# Minibinder replacements against a bacterial cupin domain-containing protein

Target, a bacterial cupin domain-containing protein: MAKVDERMSTLLKAVFQNWPNPLKEKKSAKITMEQGKILNFLGEGDPTHFTVLASTDKLTVGISKLIPGARYFSSIHKNSDEFYYLLSGTLTVLINDVDSSDVNEGESFLIAAGDKHEVFNFTDKMCVVLFCIAPEL

Starting binder: LNVILILLEEEKFKPFEDEIYKIAAIFEAVDIDDEKYLKAALILRKIRDLVNDENLTDEIIEEKKEEFQKELDKIQ

Predicted starting complex, target first:
């Protein structure tokens, strides 16, 4: 139990240490996928791919990919809303352990700050999600 | 970014070090397409499941390393 919790904590620390520092000085610009910062989070060995396109003190925006059967373990953002737009596939979002929603391609989902959320790809297809978190975590 | 390489801090993943480095390189490729990402991610899942299998033997490891190397070479 403690050993497993310690490994999970190490993986989370590595992800957060590599999360792009939010910009305070900002200029309007085109941002391409090539310019994005690539991060790969490993829950229990299933990667979740992130390309962070913009990261400021006001918002973070990126693209995430979940493989079939993957789960992104639950989290709570104390002061930030999170928004999803499904570019491809279907994401299942569980709010506060009770409210489940399927978000299909072309649909959106808002997660209010303070809500516990957990996301799953229960399908046999890759899931590709635009995510926005505002303000910065 | 090489967050995946944290797995190599655990001894059980060391036999698949070469494969894990290849997967990390694939994940860090600029403009990786979804098919290539999925294929590499599924190999990583197989490695995780394999290293947690109590029946793992050196013979199985060598067989799987050869299999995974061939699969990874096809992604590139």
């Amino acid at each position: 139990m403690a050993k497993v919790d310690e490994r999970m904590s190490t993986l989370l620390k590595a992800v957060f240490q590599n999360w792009p520092n939010p910009l305070k000085e900002k200029k309007s610009a085109k941002i391409t996928m090539e310019q994005g910062k690539i991060l790969n989070f490993l829950g229990e060995g299933d990667p979740t791919h992130f390309t962070v396109l913009a990261s400021t003190d006001k918002l973070t925006v990126g693209i995430s990919k979940l493989i079939p059967g993957a789960r992104y373990f639950s989290s709570i953002h104390k002061n930030s809303d999170e928004f999803y737009y499904l570019l491809s596939g279907t994401l299942t979002v569980l709010i506060n352990d009770v409210d489940s929603s399927d978000v299909n391609e072309g649909e959106s989902f808002l997660i209010a700050a303070g809500d516990k959320h957990e996301v799953f790809n229960f399908t046999d297809k890759m899931c590709v999600v635009l995510f926005c978190i505002a303000p910065e975590l | 970014l090489n967050v995946i390489l944290i797995l190599l801090e655990e001894e059980k993943f060391k036999p698949f070090e070469d494969e894990i480095y290849k997967i990390a390189a694939i994940f860090e490729a600029v403009d990786i397409d979804d098919e290539k990402y999925l294929k590499a991610a599924l190999i990583l899942r197989k490695i995780r499941d394999l290293v947690n299998d109590e029946n793992l033997t050196d013979e199985i490891i060598e067989e799987k390393k050869e299999e995974f190397q061939k699969e990874l070479d096809k992604i590139q």

All structures were modelled and all effects on binding are predictions, not measurements.

## I4D and D34V

With I4D and D34V, the binder was predicted to bind more weakly. Binder I4 had rested against target L42, while D34 had touched target M126 and formed a salt bridge with K65. The pair removed a hydrophobic contact and a charge partner, but no reliable pose emerged to show which mattered. The starting binder remained the working design.

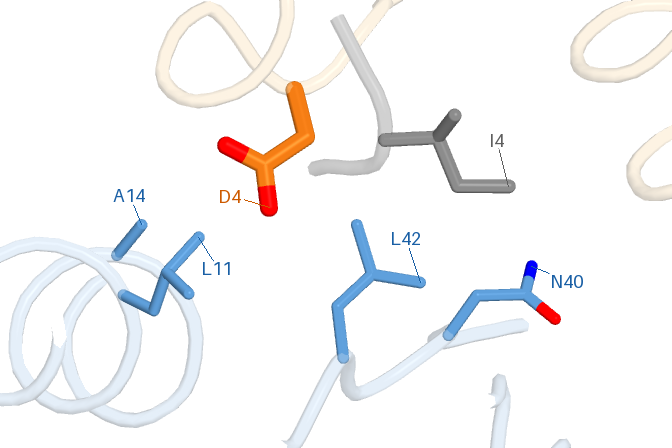
I4D overlaid on the earlier pose near target L11, A14, N40 and L42, with the old side chain gray, the new one orange and target residues blue. Dashes in these pictures mark polar contacts in a single prediction; a bond that most other predictions lack is treated as absent in the text.

## I4E

I4E left predicted affinity essentially unchanged and was not kept. In a shifted pose, this binder strand residue exchanged target L42 for L39 and formed backbone hydrogen bonds with I38 and N40. That pairing may have offset the lost packing.

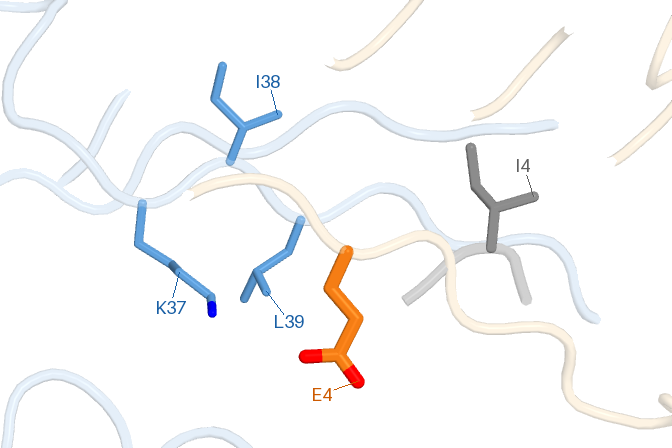
I4E near target K37, I38 and L39, with the old binder overlaid on the new pose.

## L44Y

Predicted affinity rose with L44Y, which became the working design. In the binder's third helix, leucine had reached only target P47. Tyrosine also covered L42 and G43 and hydrogen-bonded to the G43 backbone, suggesting that a broad ring with a polar tip suited this exposed loop. The pose shifted, and binder V3 left target A14 to pair with the strand at I38.

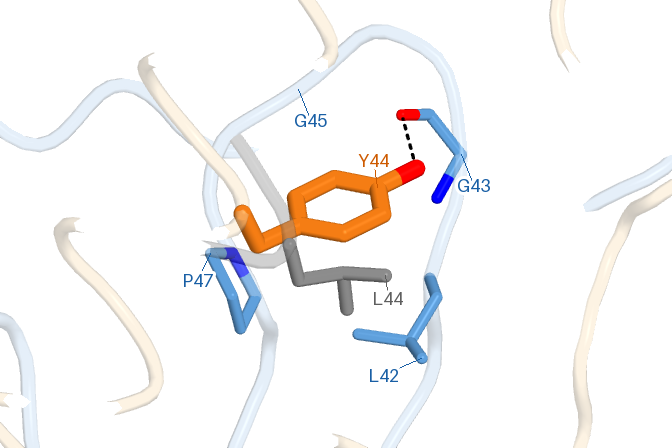
L44Y with target L42, G43, G45 and P47.

## A24L and A41L

The design carrying A24L and A41L was expected to be a weaker binder and was dropped. Binder L24 pressed more fully on target L42, while L41 met the same P47 and I67 that alanine had. The added bulk may have displaced the binder, which gained contacts at target H49 and K65 but lost the backbone bond from its V3 to target N40.

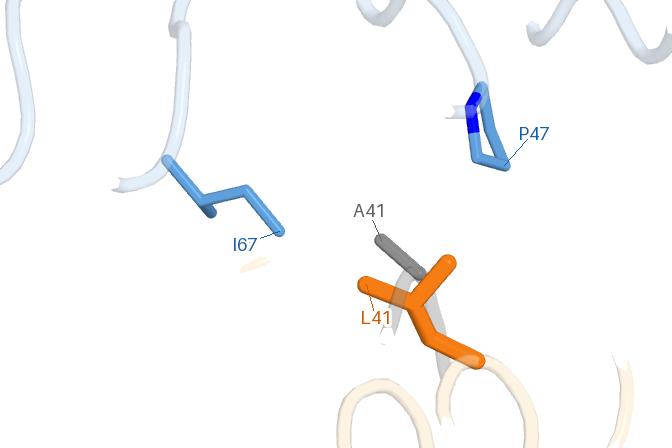
A41L beside target P47 and I67.

## I6F and F27Y

Together, I6F and F27Y were predicted to tighten binding, and both were carried forward. Binder residue 6 moved from target L42 to the helical residues T10 and A14, offering them a larger nonpolar surface. In the binder's second helix, Y27 retained target N40 and L42 but lost P47. Neither replacement could be credited separately.

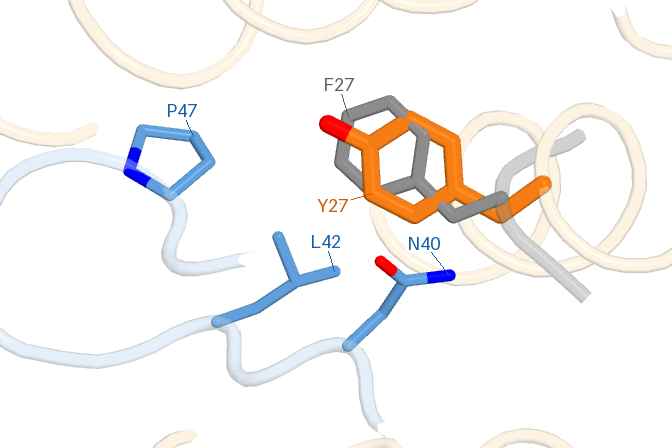
F27Y with target N40, L42 and P47.

## L1Q and D33E

Predicted affinity fell with L1Q and D33E, so neither was retained. Binder residue 1 only grazed the target strand around I38, and loop residue 33 had no consistent partner in either form. Binder N2 and R45 lost packing on target I38 and I67, respectively, but the replaced residues offered no clear explanation.

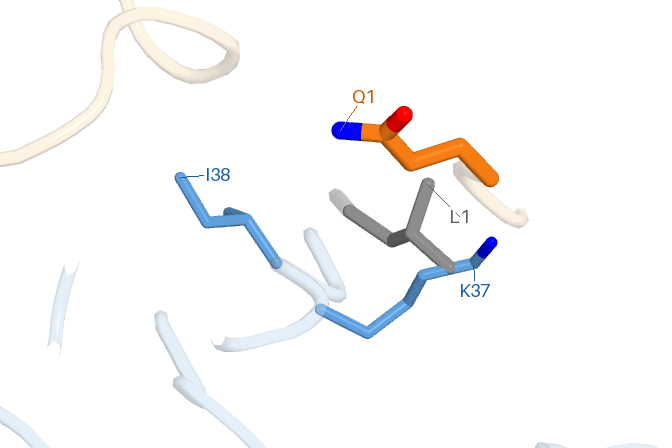
L1Q near target K37 and I38, with the old binder overlaid on the new pose.

## L1Q and L8M

Pairing L1Q with L8M gave a design predicted to bind more weakly, and it was set aside. Binder Q1 brushed target K37 and I38 as leucine had, while M8 reached G43 and E44 from a previously unengaged loop position. These contacts did not explain the decline.

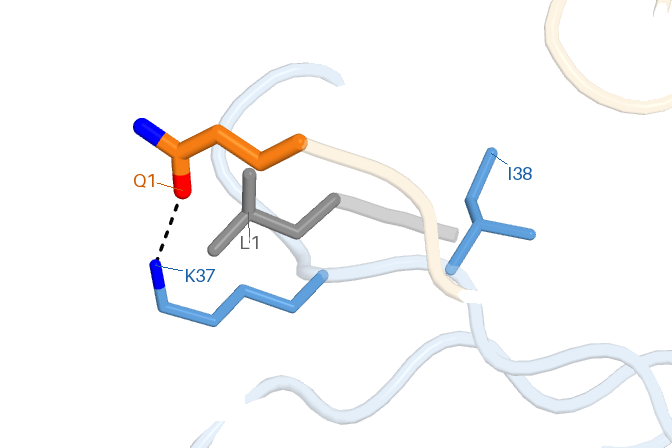
L1Q beside target K37 and I38.

## L7M and Y37F

L7M with Y37F lowered predicted affinity, leaving the working design unchanged. Binder residue 7 slid from target G43 and E44 to L42 and G43. F37 kept target H49 and M126 and added I67. Methionine's flexibility or the missing tyrosine hydroxyl might have been costly, though the contacts established neither.

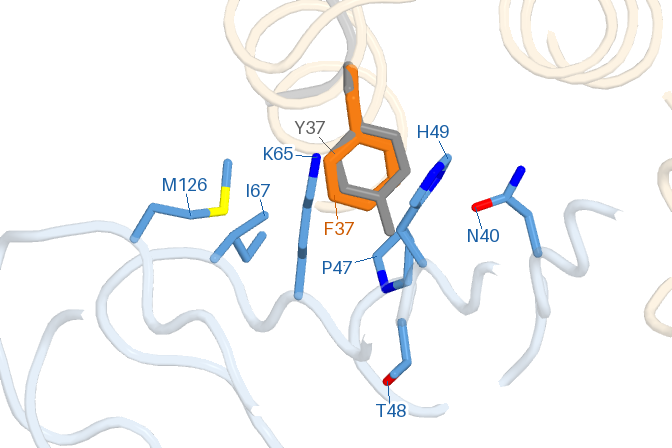
Y37F among target N40, P47, T48, H49, K65, I67 and M126.

## I23A and R45Q

The I23A and R45Q design was expected to be a much weaker binder and was discarded. Binder R45 had formed a salt bridge with target D46 and a hydrogen bond to the P68 backbone. Neutral glutamine kept a hydrogen bond to D46 and packing on I67, but neither of those two links. This was a plausible cause, although A23 also lost a marginal contact with target L42 and may have loosened the binder's own core.

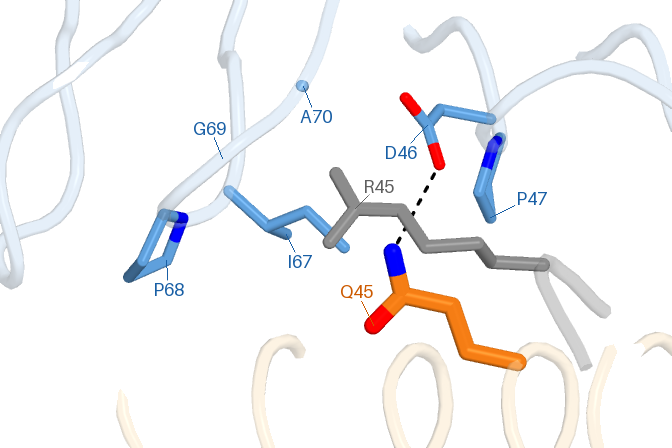
R45Q with target D46, P47, I67, P68, G69 and A70.

## L8M, E9D and Y27F

Combining L8M, E9D and Y27F raised predicted affinity and gave the next working design. Binder residues 8 and 9 had lacked stable partners. M8 now lay against target L42 and G43 and paired with the L42 backbone, while D9 made a backbone hydrogen bond with E44. Restoring binder F27 recovered target P47. Extended strand pairing may have helped, but no single replacement was isolated.

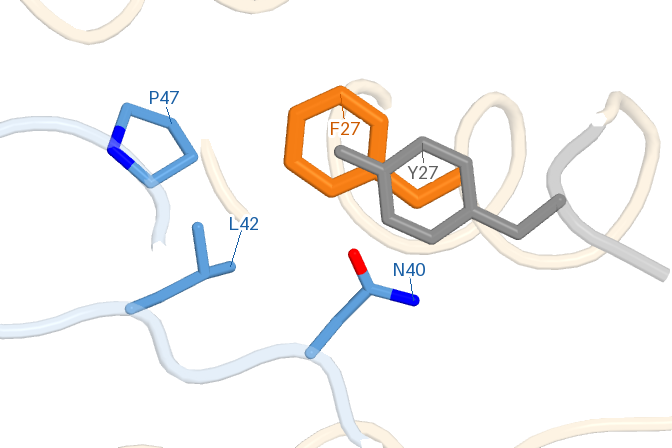
Y27F with target N40, L42 and P47.

## N2K and K22Q

N2K and K22Q were predicted to weaken binding and were not adopted. Lysine at binder position 2 still touched target I38 but lost asparagine's hydrogen bond to N40, suggesting that the short amide fitted this strand better. Binder residue 22 stayed clear of the target, though an indirect effect remained possible.

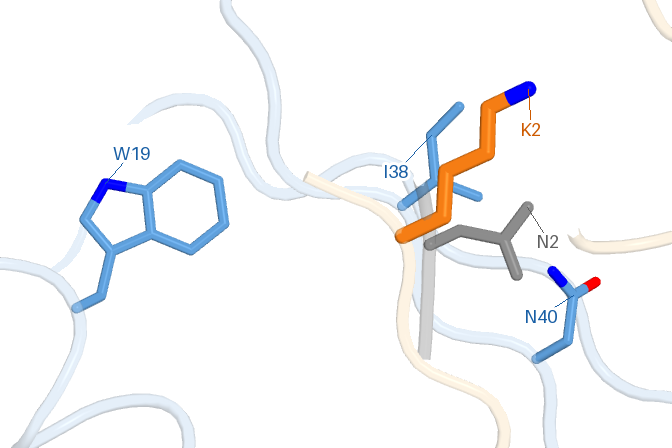
N2K near target W19, I38 and N40.

## L1Q

Alone, L1Q made no appreciable difference to predicted affinity, and leucine stayed. The binder's terminal residue went from having no consistent contact to skimming target W19, K37 and I38, probably too lightly to matter.

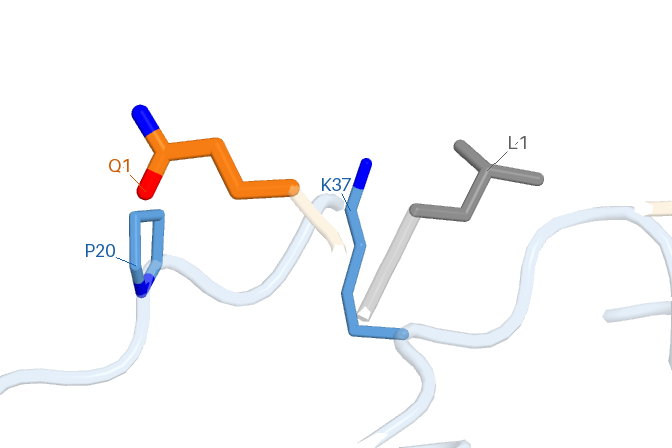
L1Q near target P20 and K37, with the old binder overlaid on the new pose.

## I4V

With I4V, the binder was predicted to bind about as tightly, so the working design stood. The smaller side chain gave up target N40 but retained L42, apparently enough for this strand position.

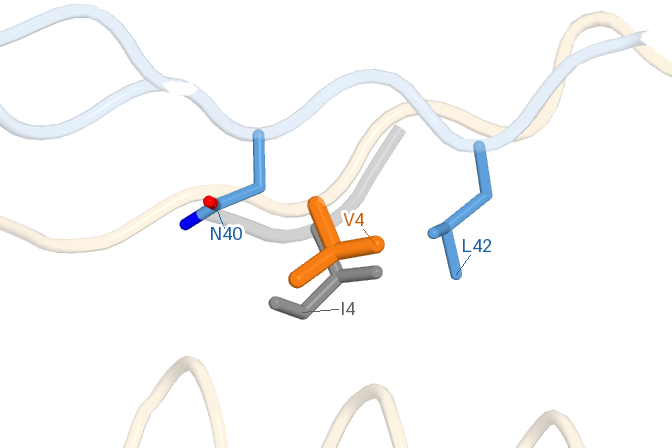
I4V beside target N40 and L42.

## F6Y and F13I

Predicted affinity fell sharply with F6Y and F13I, and both were dropped. Binder Y6 still met target L42 but lacked the backbone hydrogen bond F6 had made with R7. In the binder's first helix, I13 lost the contact F13 had made with target E44. The intervening binder residues L7, M8 and D9 also lost contacts, so either replacement may have unsettled this segment.

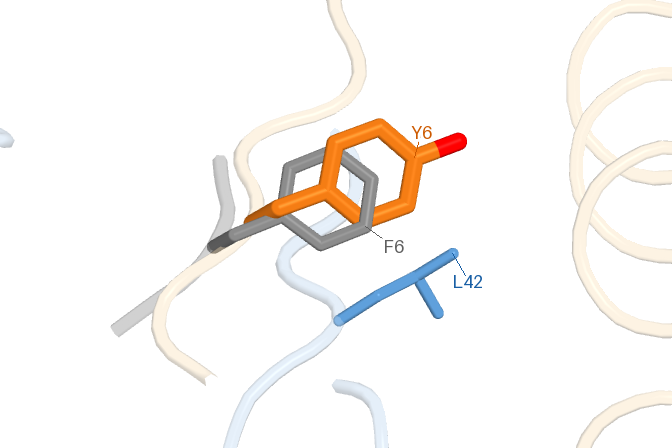
F6Y beside target L42.

## I4V and D33E

I4V combined with D33E was expected to give a stronger binder, and this became the working design. Binder V4 again retained target L42. Residue 33, by now salt-bridged to target K65, kept that bridge as glutamate, while neighboring binder D31 and I32 gained target H49 and I67, respectively. Since I4V alone had been neutral, the longer acid may have helped seat this loop, at least in this combination.

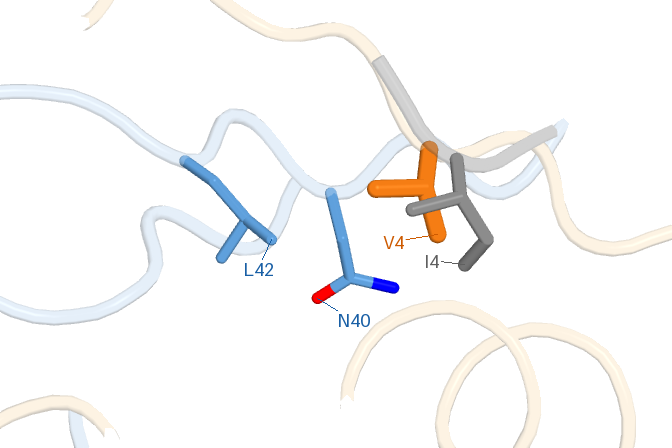
I4V with target N40 and L42.

## Y44F and R48K

With Y44F and R48K, predicted binding was far weaker, and the design was discarded. Binder F44 still covered target L42 and P47 but had no hydroxyl to bond with the G43 backbone. Binder K48 lost arginine's salt bridge to target D46, although it also avoided the nearby positive charge of R71. Either polar loss could have contributed.

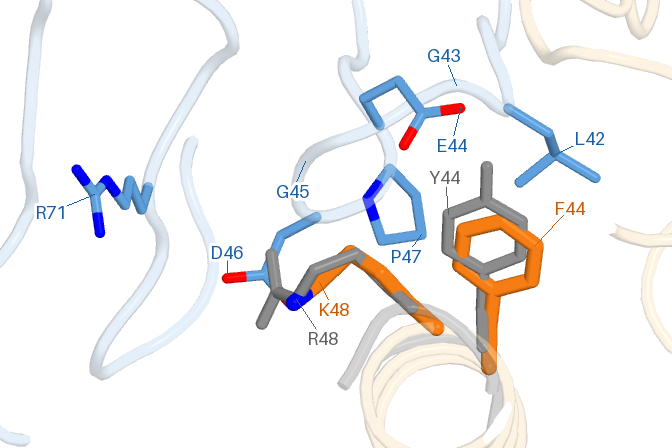
Y44F and R48K with target L42, G43, E44, G45, D46, P47 and R71.

## E33F and L38M

The E33F and L38M design was predicted to bind more weakly and was not kept. Binder F33 traded the salt bridge with target K65 for packing on V128, while M38 spread from target I67 to P68 and M126. The added nonpolar contact apparently did not compensate for the lost charge pair or for contacts lost at binder F6, L7 and F13.

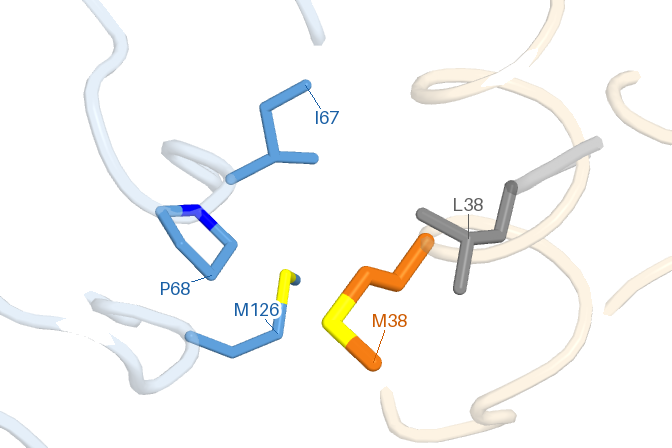
L38M with target I67, P68 and M126.

## Final design

The best design carried I4V, I6F, L8M, E9D, D33E and L44Y. It had a confidently modelled interface and was predicted to bind far more tightly than the starting binder.

Final binder: LNVVLFLMDEEKFKPFEDEIYKIAAIFEAVDIEDEKYLKAALIYRKIRDLVNDENLTDEIIEEKKEEFQKELDKIQ

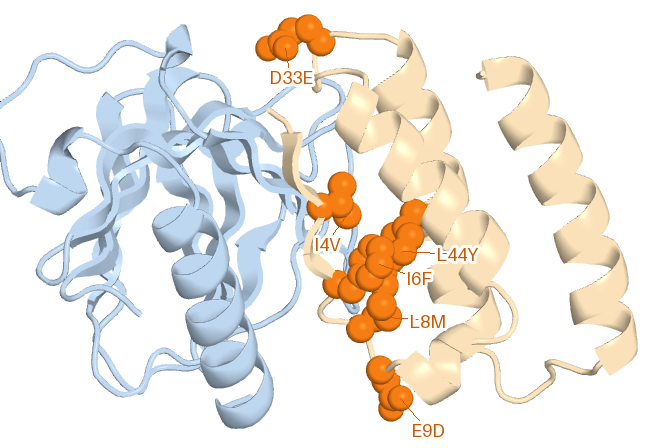
The final complex, with the target pale blue, the binder pale orange and side chains that differ from the start as orange spheres.

## What the target favors

The predictions favored a binder strand, around positions 3 to 8, pairing with the backbone of target I38, N40 and L42. Nonpolar binder side chains at 4, 6, 8 and 27 surrounded target L42, while those at 5 and 7 met F41 and the target helix.

For the target loop from G43 to P47, the models favored tyrosine at binder position 44, able to both pack and hydrogen-bond, and arginines at 45 and 48 facing D46. They also favored an acid at binder 33 opposite target K65, with binder I32 and L38 against target I67, N2 beside target I38 and F13 against target E44.

The predictions argued against removing those polar groups, replacing the F6 and F13 pair, or enlarging both alanines at binder 24 and 41. Most of these cautions came from paired replacements, so they applied more firmly to the combinations than to any one residue.